The target was the DUF2188 domain-containing protein from Hyphomicrobiales.

Target sequence: MVTVQSGRHTYYVVQSFSLADGGYVMDKPIEARSEEAALAAARRLAVTKAVTLAFSRAGDPATGEFDGAVLIFSNGELPEELAGALGV

Starting binder sequence: LSALEQLVALRDDFKKKAKENGLDKYKKKELKALIKKLEKVVKKAKKEFKKASKKDRKKLRSKYALEFFEFMSDPAIIGLDSDVTFFFNFN

Backbone model:
């Protein structure tokens, strides 16, 4: 068994969705430097966006294995396709 | 509007980005590797959606919506300008 001992990397993402005819449009995701920065950005976007998420993903870049998204912030109703997959 | 059409659009956008001026050599290499992964996902999705029953189609949409979400949140792509839109239907 080969064990990779690289440090785990956690990155933070802010993802918003805009309303469009017949559904949601996924906006460009933004990387934040910290959980606090992700929360601040998500709260600002939540004022104008139909759905806003902030989440982290932790994993090992050496193996490419990352955990599922860990939700930090959610505002608005997620599209059904993602709600099930993200565990909400 | 289908999940497959949107995955194809994402692949095409990544290919367009890989050809744009202003990317350094390292970033371009990472994006090309991501494109190869996405090509495999598109191929698999085409086969699965072609054979899917109506019952299976809902599960496939969720599977590939998550794949799209994960590709869009990959560190190699975050920070690049993209015009690609993933459209999630209400139904």
């Amino acid at each position: 068994m080969v064990t990779v001992q690289s440090g785990r990397h956690t990155y933070y993402v802010v993802q918003s969705f805009s309303l469009a005819d017949g559904g949601y449009v996924m906006d460009k995701p933004i990387e934040a430097r910290s959980e606090e920065a992700a929360l601040a950005a998500a709260r600002r976007l939540a004022v104008t966006k139909a759905v806003t998420l902030a989440f982290s993903r932790a994993g090992d870049p050496a193996t490419g294995e990352f955990d599922g998204a860990v939700l930090i912030f959610s505002n608005g109703e997620l599209p059904e396709e993602l709600a099930g997959a993200l565990g909400v | 509007l289908s999940a497959l059409e949107q995955l194809v659009a994402l692949r095409d956008d990544f290919k367009k980005k890989a050809k744009e001026n202003g990317l350094d050599k390292y970033k371009k290499k990472e994006l090309k590797a991501l494109i190869k992964k996405l090509e495999k996902v598109v191929k698999k999705a085409k086969k699965e959606f072609k054979k899917a029953s109506k019952k299976d189609r809902k599960k496939l949409r969720s599977k590939y919506a998550l794949e799209f979400f994960e590709f869009m949140s990959d560190p190699a792509i975050i920070g690049l300008d993209s015009d690609v839109t993933f459209f999630f239907n209400f139904n």

All structures and binding changes described here came from computational prediction, not laboratory measurement.

The first candidate changed the binder's S to D at position 62 and E to R at position 70, and was predicted to bind worse than the start. In helix 3, S62 had grazed target E81 and A85, while E70 had rested against target R57. The candidate could not be placed reliably. Charge repulsion was plausible at either site, but the two effects could not be separated.

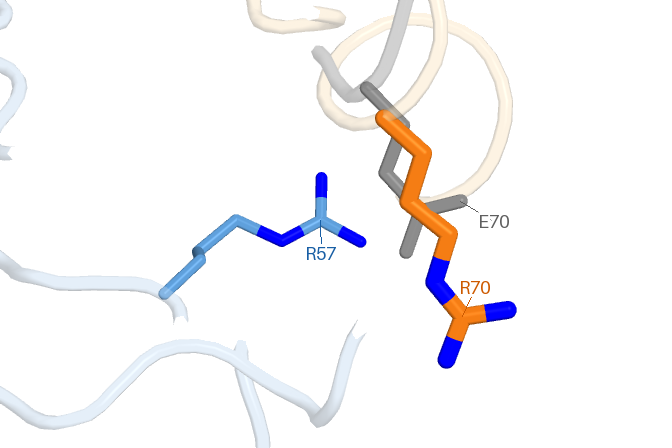
E to R at position 70 near target R57, with the old side chain in gray, the new in orange and the target in blue. Only one of the repeated predictions is pictured each time, with dashes for its possible hydrogen bonds; a bond that most other predictions lack is treated as absent in the text.

Substituting L to F at position 66 and N to M at position 89 was predicted to be severely damaging. L66 had touched target A85, and N89, on the binder's strand, had brushed target G22 and G23. No dependable complex emerged to explain the loss, and the starting design was kept.

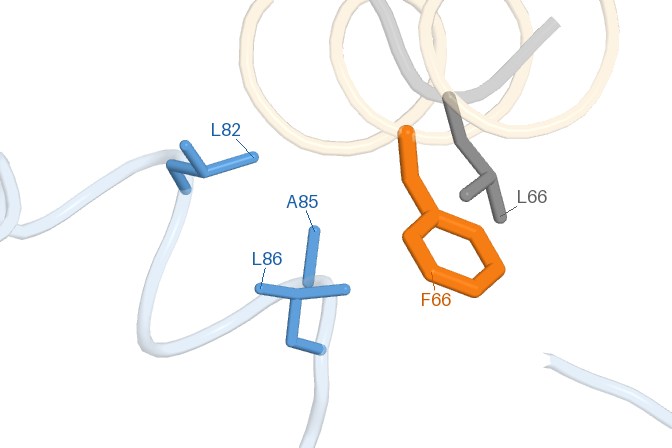
L to F at position 66, with target L82, A85 and L86.

The next candidate, M to I at position 72 with A to N at position 76, was favored by the calculation and became the best design so far. Position 72 still lay against target M26. Farther along helix 3, where alanine had lacked a stable partner, N76 met target P61 and F66 and hydrogen-bonded to that proline's backbone. Binder K37 gained a salt bridge with target E65, although binder S73 lost its hydrogen bond to target Y11. The added contacts may have helped, but neither substitution was tested alone.

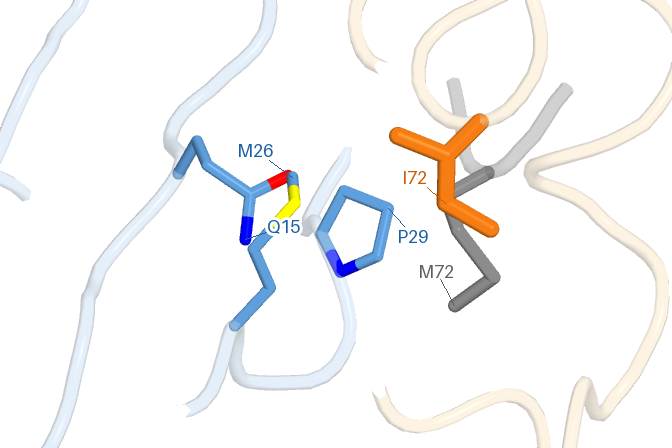
M to I at position 72, with target Q15, M26 and P29.

With E to K at position 30, in helix 2, the modelled interaction got weaker. Glutamate had only skimmed target P61, whereas lysine hydrogen-bonded to the backbone of target A62 and T63. However, binder K37, A65 and D74 lost contacts with target G64, E81 and F66, respectively, which may have outweighed the local gain.

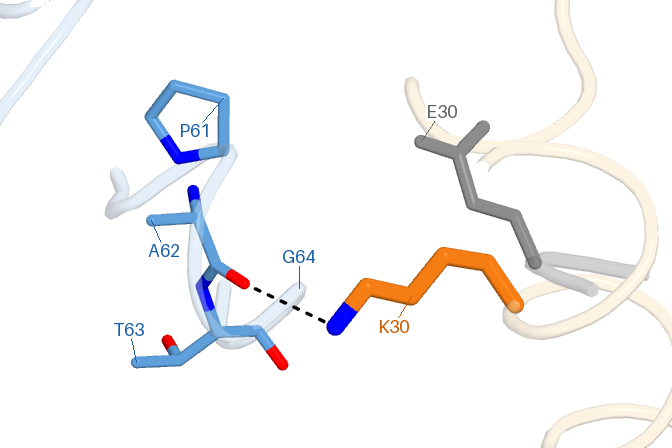
E to K at position 30, beside target P61 through G64.

Combining A to V at position 65 with F to T at position 87 was strongly disfavored. A65 had contacted target E81, and the strand residue F87 had covered target A20, D21, G23 and V25. Threonine probably could not replace that broad aromatic surface, but the binding geometry was uncertain and valine may have contributed.

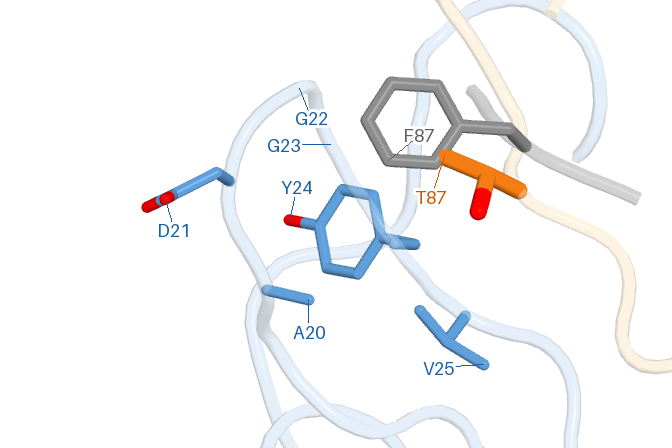
F to T at position 87, beside target A20 through V25.

Changing I to Y at position 78 gave a candidate predicted to bind far worse. This helix 3 isoleucine had nestled among target V13, P29 and E31. A large ring may have fitted poorly there, though there was no reliable placement to confirm it.

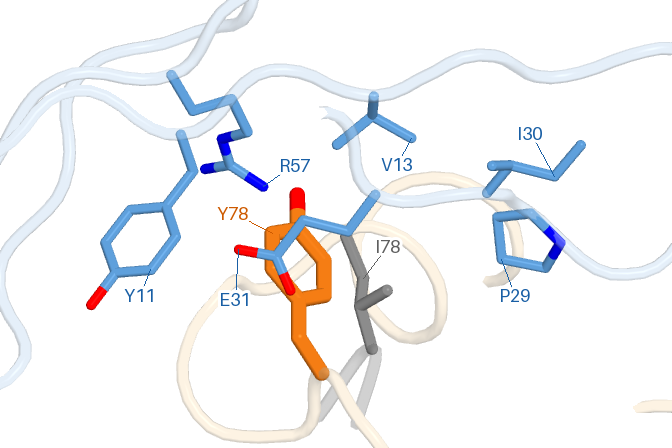
I to Y at position 78, with target Y11, V13, P29, I30, E31 and R57.

F to Y at position 87 was inferior by the score. Tyrosine retained phenylalanine's contacts with target A20 and V25 but lost those with D21 and G23, suggesting that the added hydroxyl suited this turn poorly.

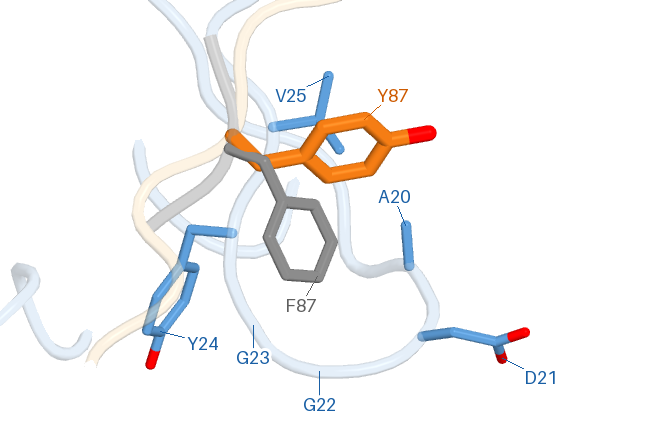
F to Y at position 87, beside target A20 through V25.

F to L at position 69, in helix 3, was predicted to be advantageous and was carried forward. Phenylalanine had reached target Q15, M26, L53, F55, L82 and L86, while leucine kept M26 and F55. Binder S73 regained its hydrogen bond to target Y11 and touched target V13, as binder D74, P75 and N76 gave up contacts. The smaller hydrophobic side chain may have let the helix settle more comfortably despite touching less.

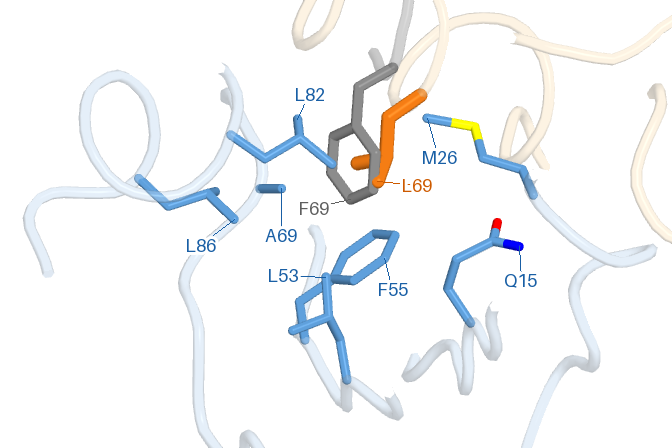
F to L at position 69, with target residues including M26, L53, F55 and L82.

The pair E to Y at position 67 and T to V at position 85 weakened the modelled interaction. Position 67 had no lasting target contact in either form. At loop position 85, valine still touched target V25 but lacked the hydroxyl for threonine's hydrogen bond to the backbone of target M26. That was a plausible cost, though it was not isolated.

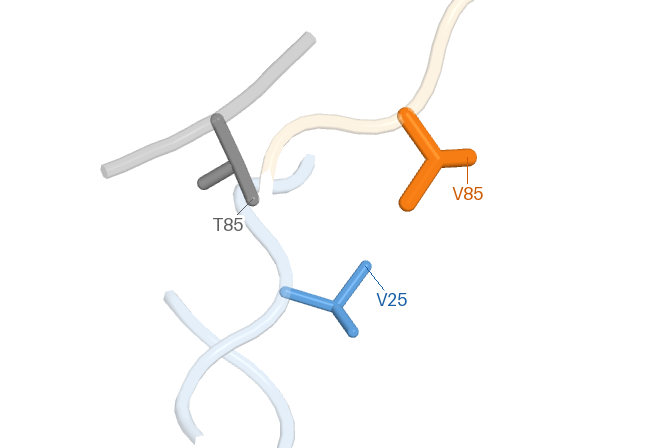
T to V at position 85 near target V25, with the old binder overlaid on the new pose.

I to F at position 78 was predicted to be damaging. The ring kept isoleucine's contacts with target V13, P29 and E31 but lost I30. Together with the tyrosine result, this suggested that a compact, branched side chain fitted better than an aromatic one.

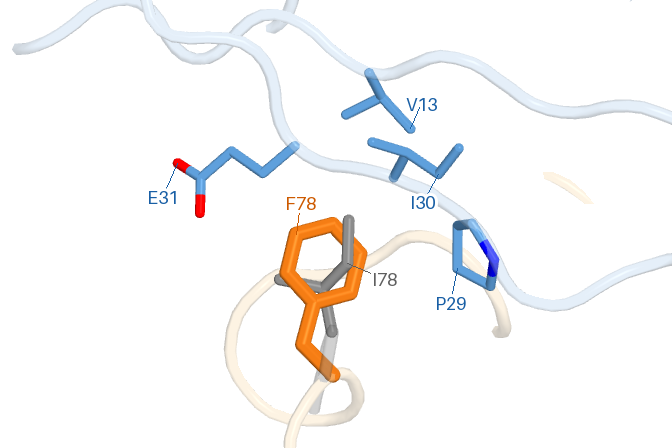
I to F at position 78, with target V13, P29, I30 and E31.

I to R at position 72 was superior by the score and joined the best design so far. Both side chains leaned on target P29, so the contacts did not explain the gain.

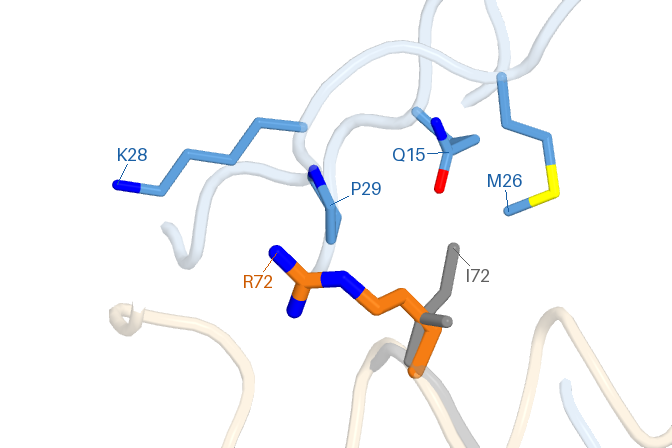
I to R at position 72, with target Q15, M26, K28 and P29.

A candidate carrying L to T at position 69 and D to F at position 74 was predicted to bind much worse. In the best design so far, L69 reached target M26, F55 and L82, whereas threonine reached only M26. F74 met target R57 and F66, where aspartate had merely brushed target Y11. Binder E70 traded backbone hydrogen bonds for a salt bridge with target R57. Threonine may have been too small and polar for its hydrophobic patch, although F74 could have shared the blame.

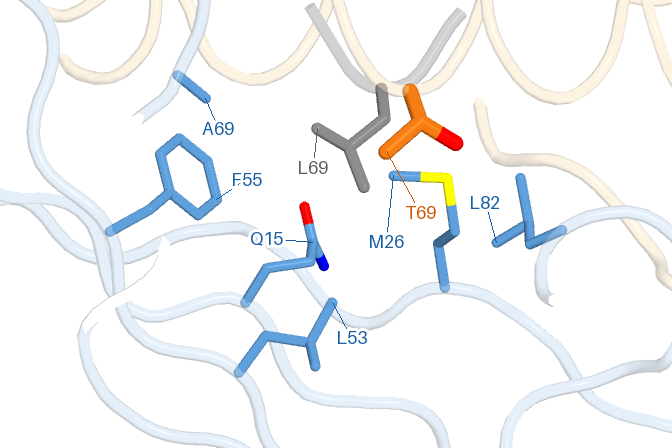
L to T at position 69, with target residues including M26, F55 and L82.

N to S at position 89 was predicted to be tolerated, making little difference, and was not kept. Both residues only grazed target G22 and G23, and binder N91 lost its contact with target E77 at no evident cost.

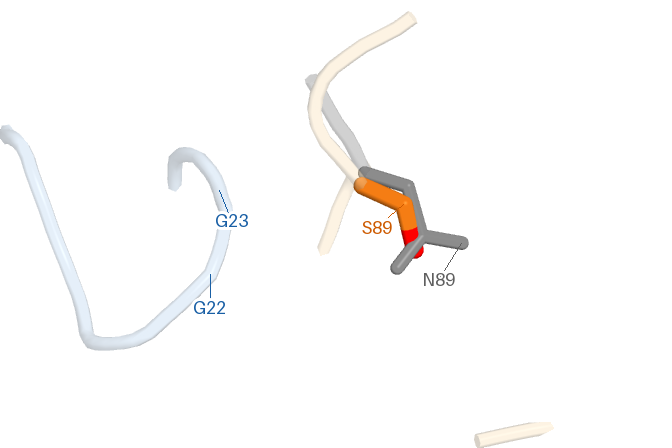
N to S at position 89, with target G22 and G23.

P to L at position 75, together with I to F at position 78, was disfavored by the calculation. P75 had touched target Y11 and F66, and I78 had touched target V13, P29 and E31. Neither replacement held a consistent contact. Since F78 had already been disfavored alone, leucine's own effect remained unclear.

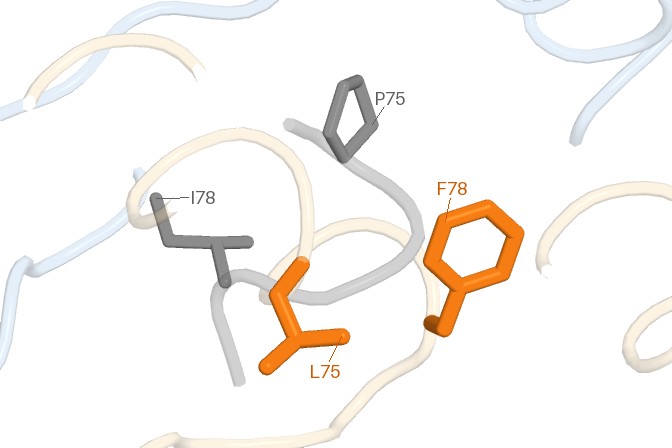
P to L at position 75 and I to F at position 78, with the old binder overlaid on the new pose.

With S to N at position 62 and F to W at position 88, the modelled interaction got much weaker. N62 still touched target E81 but lost serine's hydrogen bond to its backbone. W88 preserved the backbone pairing with target Y24 and contacts with F17, M26, P79 and L82, but no longer met E81. Binder R61 also lost its salt bridge to that glutamate. Disruption around target E81 may have been responsible, through either substitution.

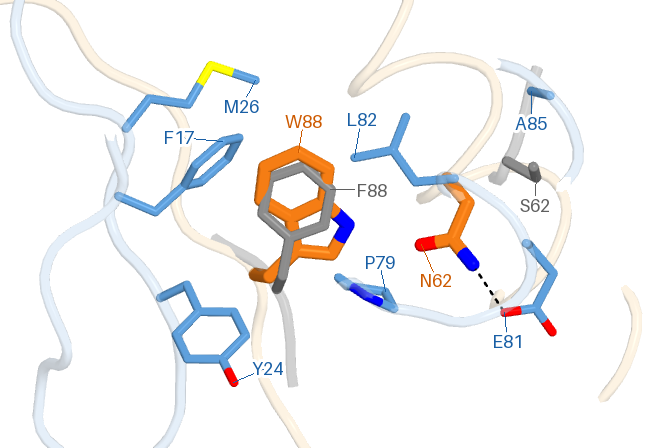
S to N at position 62 and F to W at position 88, with target residues including F17, Y24 and E81.

R to Y at position 61 plus I to N at position 78 was far inferior by the score. Tyrosine gave up arginine's salt bridge with target E81 and found no stable partner. N78 hydrogen-bonded to target E31 but lost the nonpolar contacts with V13 and P29. Either loss could have mattered.

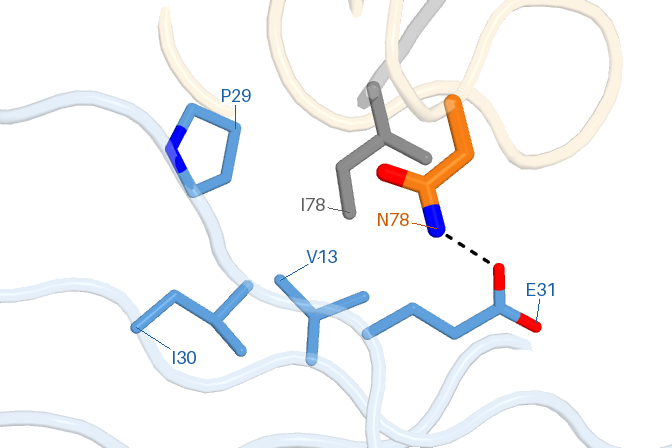
I to N at position 78, with target V13, P29, I30 and E31.

R to H at position 61 plus P to I at position 75 was predicted to bind far better, and both substitutions were kept. Histidine stayed against target E81, replacing the salt bridge with a hydrogen bond. I75 lost proline's contacts with target Y11 and F66, while binder E30, A33 and K37 gained packing against target P61, T63 and G64. Removing proline may have helped helix 2 approach that loop. However, similar contacts had appeared in the disfavored candidate containing L75 and F78, and neither substitution could be credited alone.

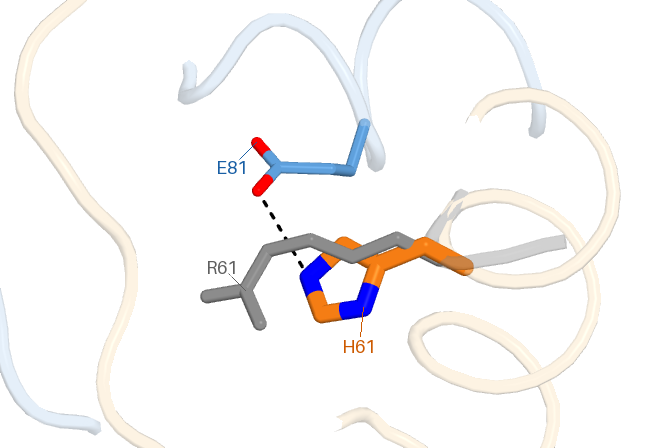
R to H at position 61, with target E81.

This candidate was the best overall and was predicted to bind far better than the start, from which it differed by H61, L69, R72, I75 and N76.

Final binder sequence: LSALEQLVALRDDFKKKAKENGLDKYKKKELKALIKKLEKVVKKAKKEFKKASKKDRKKLHSKYALEFLEFRSDINIIGLDSDVTFFFNFN

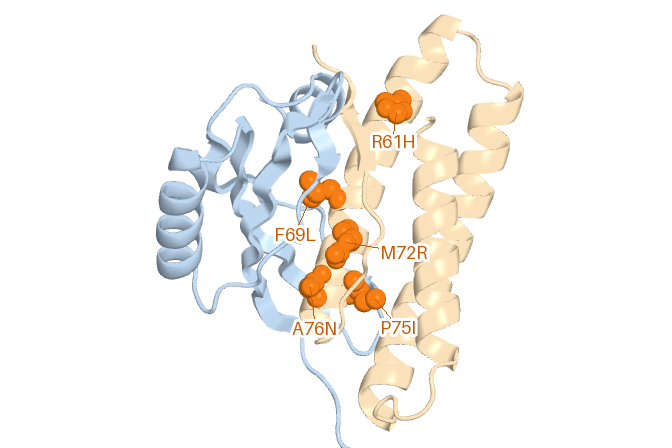
The final complex, with the target in pale blue, the binder in pale orange and the side chains that differ from the start as orange spheres.

The predictions favored a binder that gripped this target with both a strand and a helix. Binder F86 and F88 paired with the backbone of target M26 and Y24, and phenylalanines at 87, 88 and 90 covered the neighboring surface. Helix 3 did best with a medium-sized hydrophobic residue at 69, facing target M26, F55 and L82, and with arginine at 72. Isoleucine remained preferred at 78, although in the final model it was binder I77 that lay against target V13.

Around this core, the favored design had hydrogen-bonding side chains at 61 and 62 for target E81, and threonine at 85 for the backbone of target M26. Acidic residues at 70 and 74 met target R57, those at 81 and 83 met target K28, and lysine at 37 met target E65. The calculations argued against aromatic rings at 78, tyrosine at 87 and lysine at 30. Less certainly, because the substitutions came in pairs, they also disfavored small polar residues at 69, 78 and 87, bulkier ones at 66 and 88, and like charges facing target R57 or E81.